# Fitting a nanobody to a phage head-tail connector protein

The surface this nanobody covers on the phage gp6-like head-tail connector protein combines helices, bearing both small polar and aromatic side chains, with loops and a short strand whose backbone is open to hydrogen bonding.

Target sequence: MTVELADLKISLRVDIDTDNDILQSYIDSAVAFLKNAIGADDANNTFYSRSDVSPLFDTATLALAGAYYSNRSALTNISAVPVPLVSDNIIDQLRMIWEDWQLSLETTTGDNDGD

Starting nanobody: DVQLVESGGGLVQPGGSLRLSCAYSGSISSIYAIDWYRQAPGKERELVAGIYWIKYTDADSTNYADSVKGRFTISRDSAKNTVYLQMNSLKPEDTAVYYCNAPVYGRGILYNYWGQGTQVTVSS

Predicted starting complex, target first:
Amino acid sequence: MTVELADLKISLRVDIDTDNDILQSYIDSAVAFLKNAIGADDANNTFYSRSDVSPLFDTATLALAGAYYSNRSALTNISAVPVPLVSDNIIDQLRMIWEDWQLSLETTTGDNDGD
Amino acid sequence: DVQLVESGGGLVQPGGSLRLSCAYSGSISSIYAIDWYRQAPGKERELVAGIYWIKYTDADSTNYADSVKGRFTISRDSAKNTVYLQMNSLKPEDTAVYYCNAPVYGRGILYNYWGQGTQVTVSS
């Protein structure tokens, strides 16, 4: 399950459509960053669809996209905006779950786990 | 520390084409998104197009403002660390300074990097 534009707009209390393109860009940027920080999915989107993954991923997506939104009006080359610490904790948790998931795939497909 | 340099702007007649380049350098391993914005005199800076990638896939995701869909194409050459904006069927309304932007998230802080911009002028 993926964060939709409407979810971000509700979270930010944005009632108008004038910024829809840029809000979608914030979601896409956040998803790209998070997946690069956590790890690759398989062709069937098995990992990010897990019930123990998707709510955490969506929470982190909203937090990061919200930080992009807070930074949008500072169109100078200098901006550093805090992002909620929950995002770093979620990334660390999901990275651990992703590593465990990868190990389970090797055990299932390889049948050569000596440990 | 990231540097962005735009190039390729110029003067062109309506219906013409230009290709803009955004070369990124410095600490680029954390860059997964490049957006093009534009700002016309007296107006706010607006999104034009964005490109987003995941390091373990070959497919890039793209996003376009409605006003440029079908006319502009964003693409990436990862070997050259460069993003391109191909602008076709240019209109006077496309006249603006075009900026590239790289949002980078690191350790609880969002950094925004901007280039200095390149002028595009569409006039008869």

Numbering runs sequentially along each chain, rather than by an antibody scheme. Initially, the binding loops CDR1 and CDR2 and nearby framework cover the target from Asp21 to Ala40, while CDR3 reaches target Leu64, Tyr68 and the strand beginning at Ser79.

All structures and binding outcomes here are computed, and none has been tested experimentally. Each design adds swaps to the parent sequence, meaning the best design so far.

Design 1. What are Tyr52Leu and Tyr111His likely to do to binding? Result: Likely diminish it greatly. In the parent, CDR2's Tyr52 hydrogen-bonds to target Ser25 and lies against Asp28 and Ser29, while CDR3's Tyr111 touches target Ala80. Leucine cannot make that hydrogen bond, but the variant has no reliable pose to inspect.

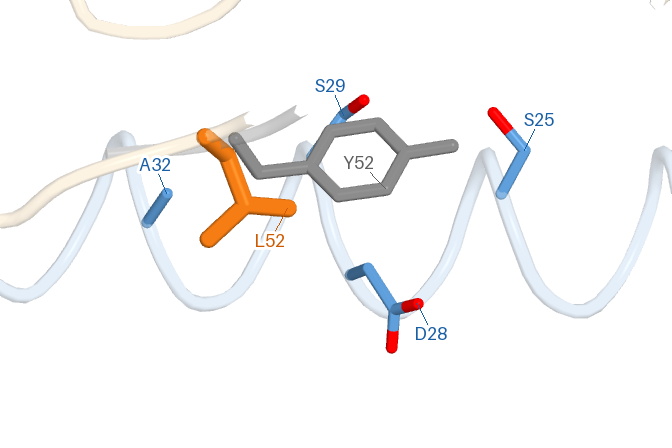
Tyr52Leu, with the old side chain gray, the new one orange, and target Ser25, Asp28 and Ser29 blue. In every panel, a dashed line is a polar contact in that particular model; the text follows the consensus of the predictions, so the two can differ.

Design 2. Do Tyr32Phe and Asn112Phe leave binding unchanged? Result: No, predicted binding goes up. CDR3's Phe112 keeps the backbone bond to target Ser79 and adds packing against Tyr68 and Val81. That nonpolar contact plausibly outweighs losses in CDR1, where Phe32 leaves target Ala32 and Phe33 but retains Asn36. Both swaps carry forward.

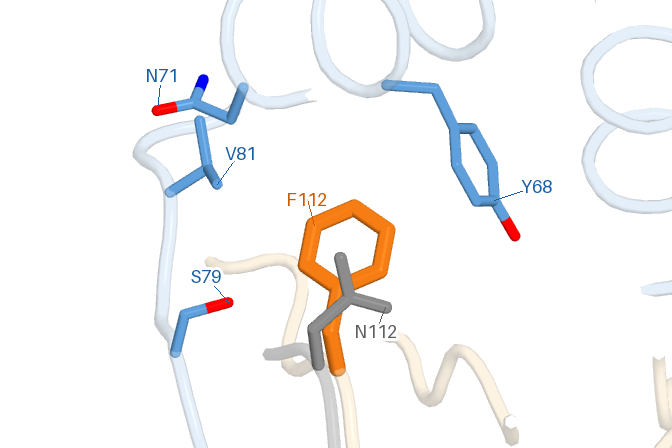
Asn112Phe beside target Tyr68, Ser79 and Val81.

Design 3. Is the Ala33Thr, Tyr56Leu variant worth pursuing for binding? Result: No, it is predicted to bind worse. Binder position 33 still touches target Ser29, and position 56 has no steady contact either way. Binder Leu47 and Tyr52 lose their packing on target Ser25 and Ser29, respectively, which may explain the decline.

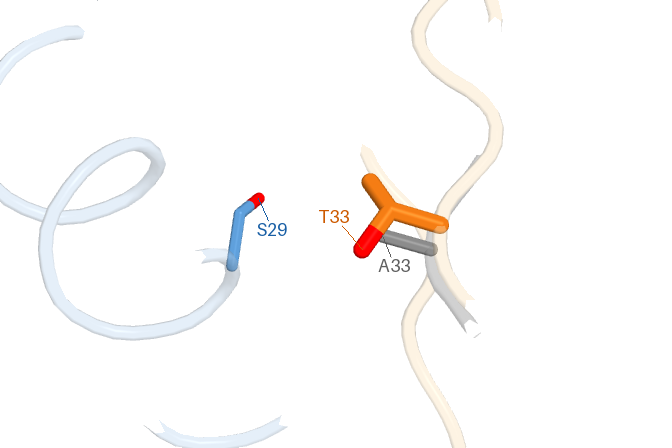
Ala33Thr beside target Ser29.

Design 4. True or false: the Pro103Leu, Arg107Ser variant binds less tightly than the parent sequence. Result: True, far less tightly in the prediction. No dependable pose emerges. The swaps remove CDR3's rigid proline against target Tyr68 and its salt bridge to target Asp92, so loop shape or charge could be responsible.

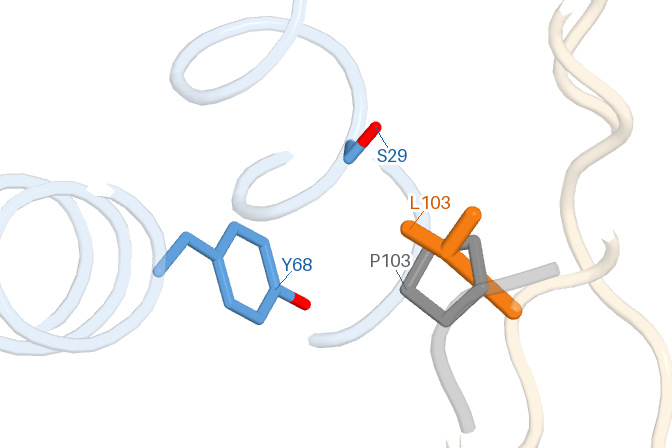
Pro103Leu near target Ser29 and Tyr68.

Design 5. Should we worry that Pro103Thr and Tyr113Gln might wreck binding? Result: Yes, binding is predicted to worsen. Thr103 still meets target Tyr68, but Gln113 gives up the ring's contact with target Ile78. The binder's links to target Asp92 and Ser79 also disappear, suggesting a wider disturbance of CDR3.

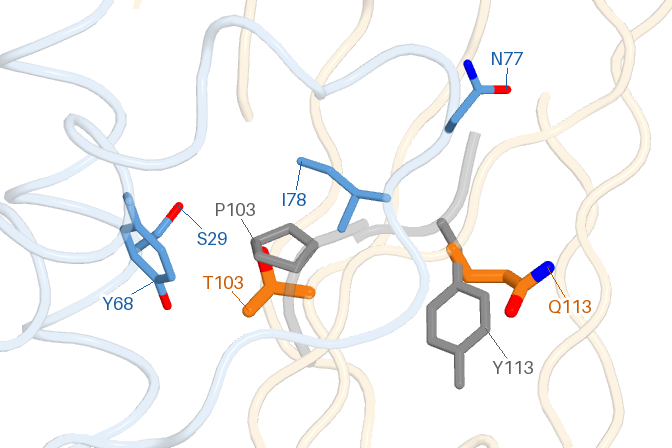
Pro103Thr and Tyr113Gln with target Tyr68 and Ile78.

Design 6. What are Tyr52Phe and Pro103Ile likely to do to binding? Result: Likely diminish it sharply. Phenylalanine lacks the hydroxyl that bonds to target Ser25, and isoleucine lacks proline's backbone constraint. Either might matter, though the variant cannot be placed with confidence.

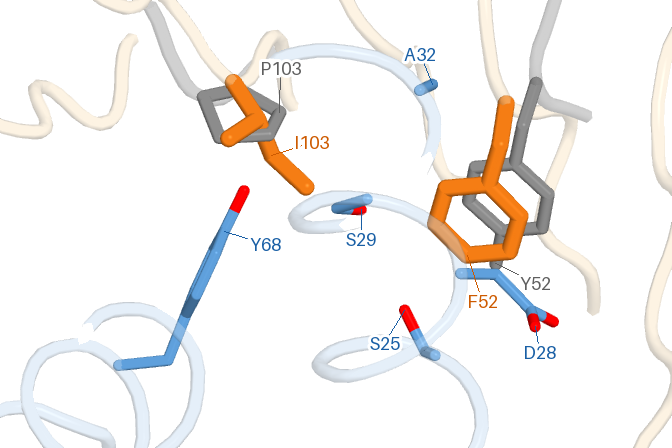
Tyr52Phe and Pro103Ile overlaid on the parent's pose, near target Ser25 and Tyr68.

Design 7. Do Tyr105Ile and Gly108His leave binding unchanged? Result: No, predicted binding drops steeply. In CDR3, Ile105 keeps target Phe33 and Leu64 but loses Tyr68. His108 still bonds to target Val83 and Asp88, while binder Arg107 loses its salt bridge. The loop may accommodate glycine more easily than histidine.

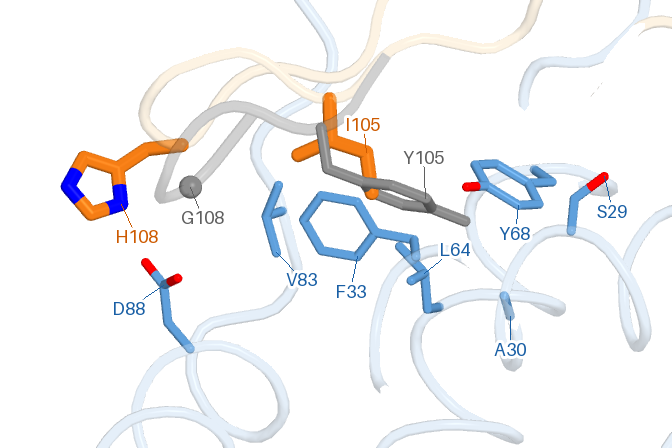
Tyr105Ile and Gly108His among target Phe33, Leu64, Val83 and Asp88.

Design 8. Is the Tyr52Asn, Tyr105Glu, Tyr113Phe variant worth pursuing? Result: No, it is expected to bind far worse. Asn52 loses the bond to target Ser25, Phe113 leaves target Ile78, and Glu105 retains only target Phe33. Placing a charge in that hydrophobic patch is probably costly.

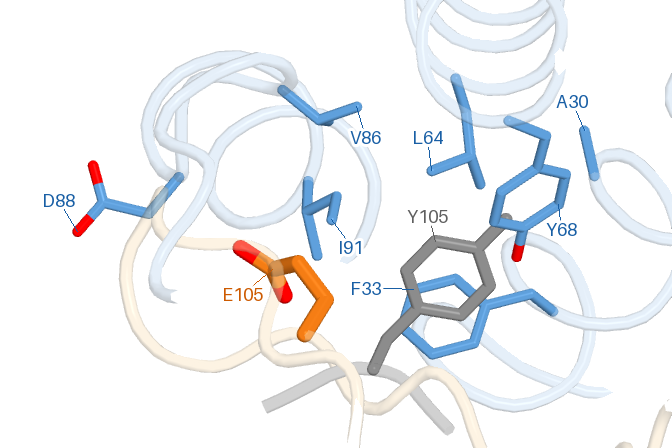
Tyr105Glu with target Phe33, Leu64 and Tyr68.

Design 9. True or false: the Tyr52Ser, Leu110Asp variant binds less tightly than the parent sequence. Result: True, modelled binding is much weaker. The parent's Leu110, in CDR3, rests against target Ala67 and Tyr68, an unlikely home for aspartate, and serine lacks Tyr52's reach. The new pose is too uncertain to confirm either explanation.

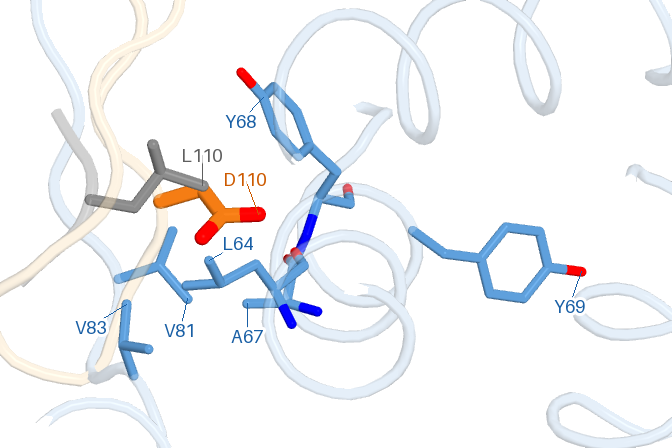
Leu110Asp overlaid on the parent's pose, beside target Ala67, Tyr68 and Val81.

Design 10. Should we worry about Ala33Arg, Tyr105Phe and Tyr111Glu? Result: Yes, binding is predicted to worsen greatly. Phe105 stays on the hydrophobic patch and Glu111 on target Ala80. Arg33 bonds to target Ser25, but binder Asp35 and Leu47 lose hold of that serine, suggesting that the long arginine crowds its neighbors.

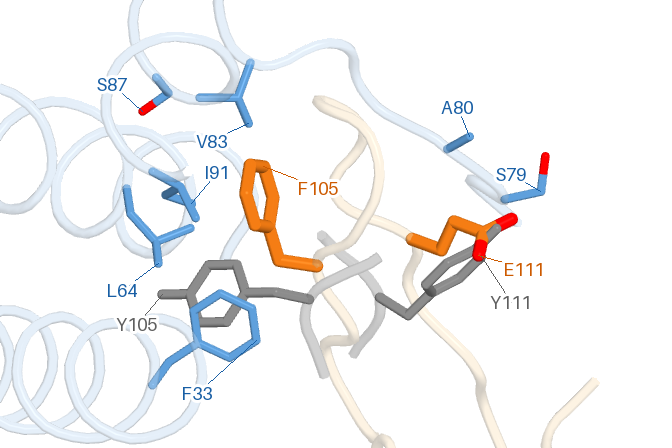
Tyr105Phe and Tyr111Glu with target Phe33, Leu64 and Ala80.

Design 11. What are Tyr52Asn, Gly108Asp and Leu110Lys likely to do to binding? Result: Likely diminish it severely. Besides removing Tyr52's ring, they put charges where CDR3 pairs with the backbone of target Val81 and Val83. These nonpolar surroundings may resist charge, but no trustworthy pose is available.

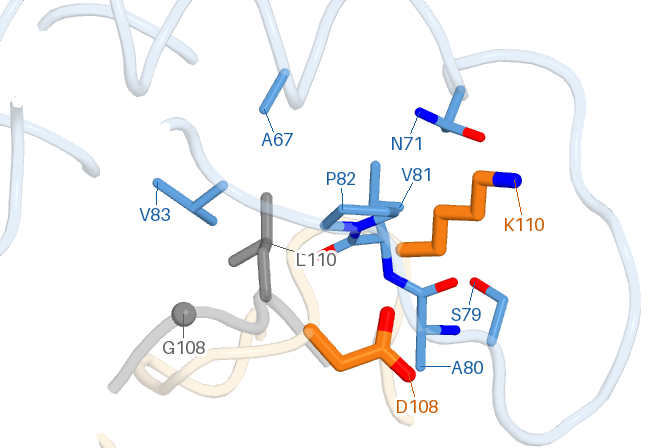
Leu110Lys and Gly108Asp overlaid on the parent's pose, near target Ala67, Val81 and Val83.

Design 12. Do Tyr52Trp and Tyr113Trp leave binding unchanged? Result: No, computed binding falls a long way. Trp113 keeps target Ile78, but Trp52 trades target Ser25 and Ser29 for Ala32, and binder Asp35 also loses its bond to target Ser25. The larger ring may disrupt this polar cluster.

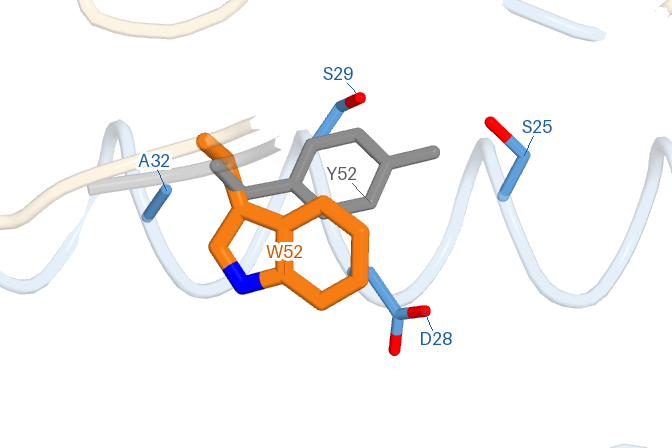
Tyr52Trp beside target Ser25, Asp28, Ser29 and Ala32.

Design 13. Is the Ala33Thr, Ile34Met, Tyr105Ile variant worth pursuing? Result: Yes, it is predicted to bind better. Ile105 holds target Phe33, Leu64 and Tyr68 and adds Val83, while binder Phe112 gains target Asn71, although Arg107's salt bridge goes. Thr33 stays on target Ser29, and Met34 has no steady contact. Ala33Thr and Tyr105Ile each appear in an earlier losing design, so their accompanying swaps seem to matter. All three carry forward.

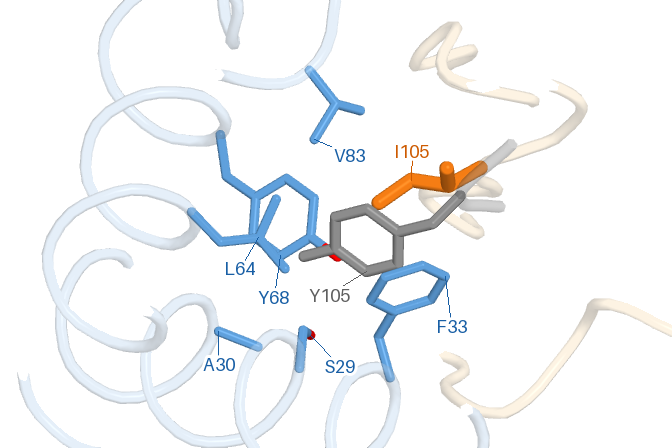
Tyr105Ile among target Phe33, Leu64, Tyr68 and Val83.

Design 14. True or false: the Phe32Met, Ile54His variant binds less tightly than the parent sequence. Result: True, by a wide predicted margin. The parent's Phe32 and Ile54 lean on target Asn36 and Lys35, respectively. Flexible methionine or polar histidine may fit there less well, though the variant yields no convincing pose.

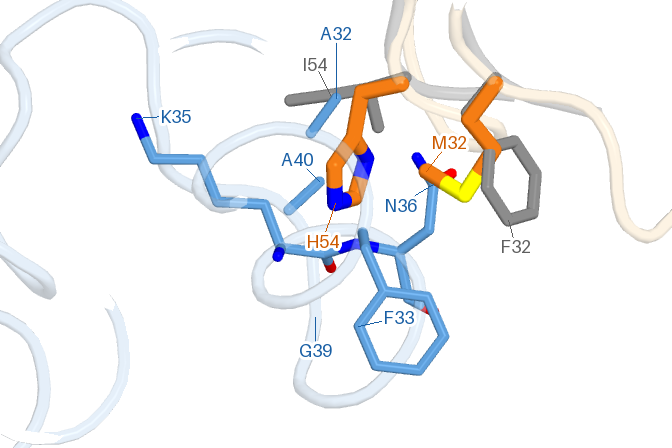
Ile54His and Phe32Met overlaid on the parent's pose, near target Lys35 and Asn36.

Design 15. Should we worry that Leu110Ile and Phe112Arg might wreck binding? Result: No, predicted binding stays about the same. Arg112 exchanges the ring's broad packing for a hydrogen bond to target Asn71's backbone. Ile110 adds target Leu64, Ala67 and Val83, possibly compensating. The parent sequence stays.

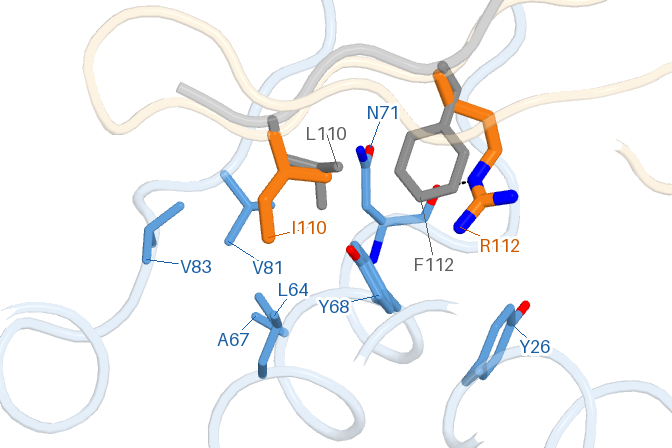
Leu110Ile and Phe112Arg with target Leu64, Tyr68 and Asn71.

Design 16. What are Thr57Gly and Gly106Val likely to do to binding? Result: Likely enhance it. Neither position 57 in CDR2 nor 106 in CDR3 steadily touches the target before or after, so contacts do not explain the gain. Both swaps carry forward.

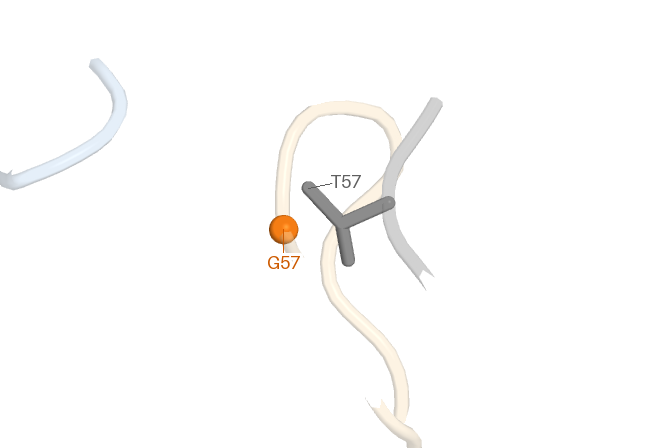
Thr57Gly, with no target residue close enough to draw.

Design 17. Do Phe32Leu, Gly108His and Phe112Tyr leave binding unchanged? Result: No, predicted binding goes down. Leu32 adds target Phe33, and His108 bonds to target Asp88. Tyr112 shifts its backbone pairing from target Ser79 to Asn77, while binder Tyr111 leaves target Ala80 and binder Thr33 loses a bond to target Ser29. Disturbed strand pairing may outweigh the additions.

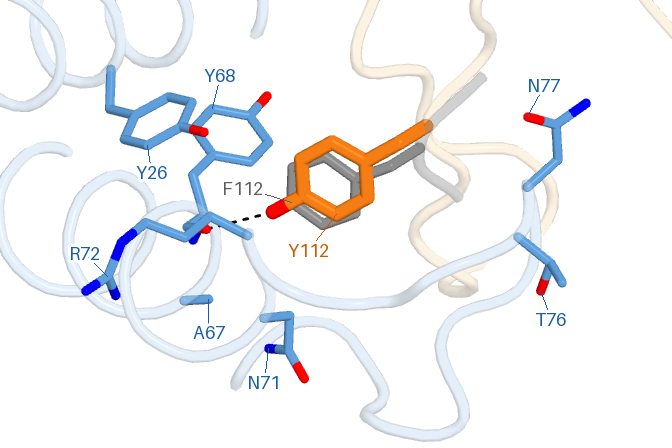
Phe112Tyr among target Tyr26, Tyr68, Asn71 and Asn77.

The best overall is design 16, predicted to bind far better than the start. It carries Tyr32Phe, Ala33Thr, Ile34Met, Thr57Gly, Tyr105Ile, Gly106Val and Asn112Phe.

Final sequence: DVQLVESGGGLVQPGGSLRLSCAYSGSISSIFTMDWYRQAPGKERELVAGIYWIKYGDADSTNYADSVKGRFTISRDSAKNTVYLQMNSLKPEDTAVYYCNAPVIVRGILYFYWGQGTQVTVSS

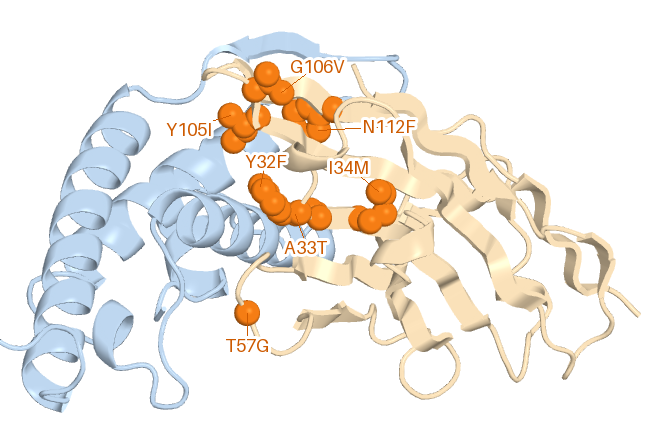
The final complex, with the target pale blue, the binder pale orange and changed side chains as orange spheres.

What does this target want? Every design combines swaps, so preferences at single positions are inferences. The predictions favor a hydrophobic CDR3: Ile105 against target Phe33, Leu64, Tyr68 and Val83, leucine or perhaps isoleucine at binder position 110, and Phe112 against target Tyr26, Tyr68, Asn71 and Arg72. Binder positions 108, 110 and 112 pair with the backbone of target Val83, Val81 and Ser79, while binder Pro103 rests on target Tyr68 and binder Tyr113 on target Ile78.

Across the rest of the site, the predictions favor hydrogen bonds from binder Asp35 and Tyr52 to target Ser25, a small side chain at binder position 33, and nonpolar Phe32 and Ile54 against target Asn36 and Lys35. They argue against charge at binder positions 105 and 110, bulk at 33, and replacing Tyr52, Pro103 or Gly108, since every design that replaces any of these three is predicted to bind worse.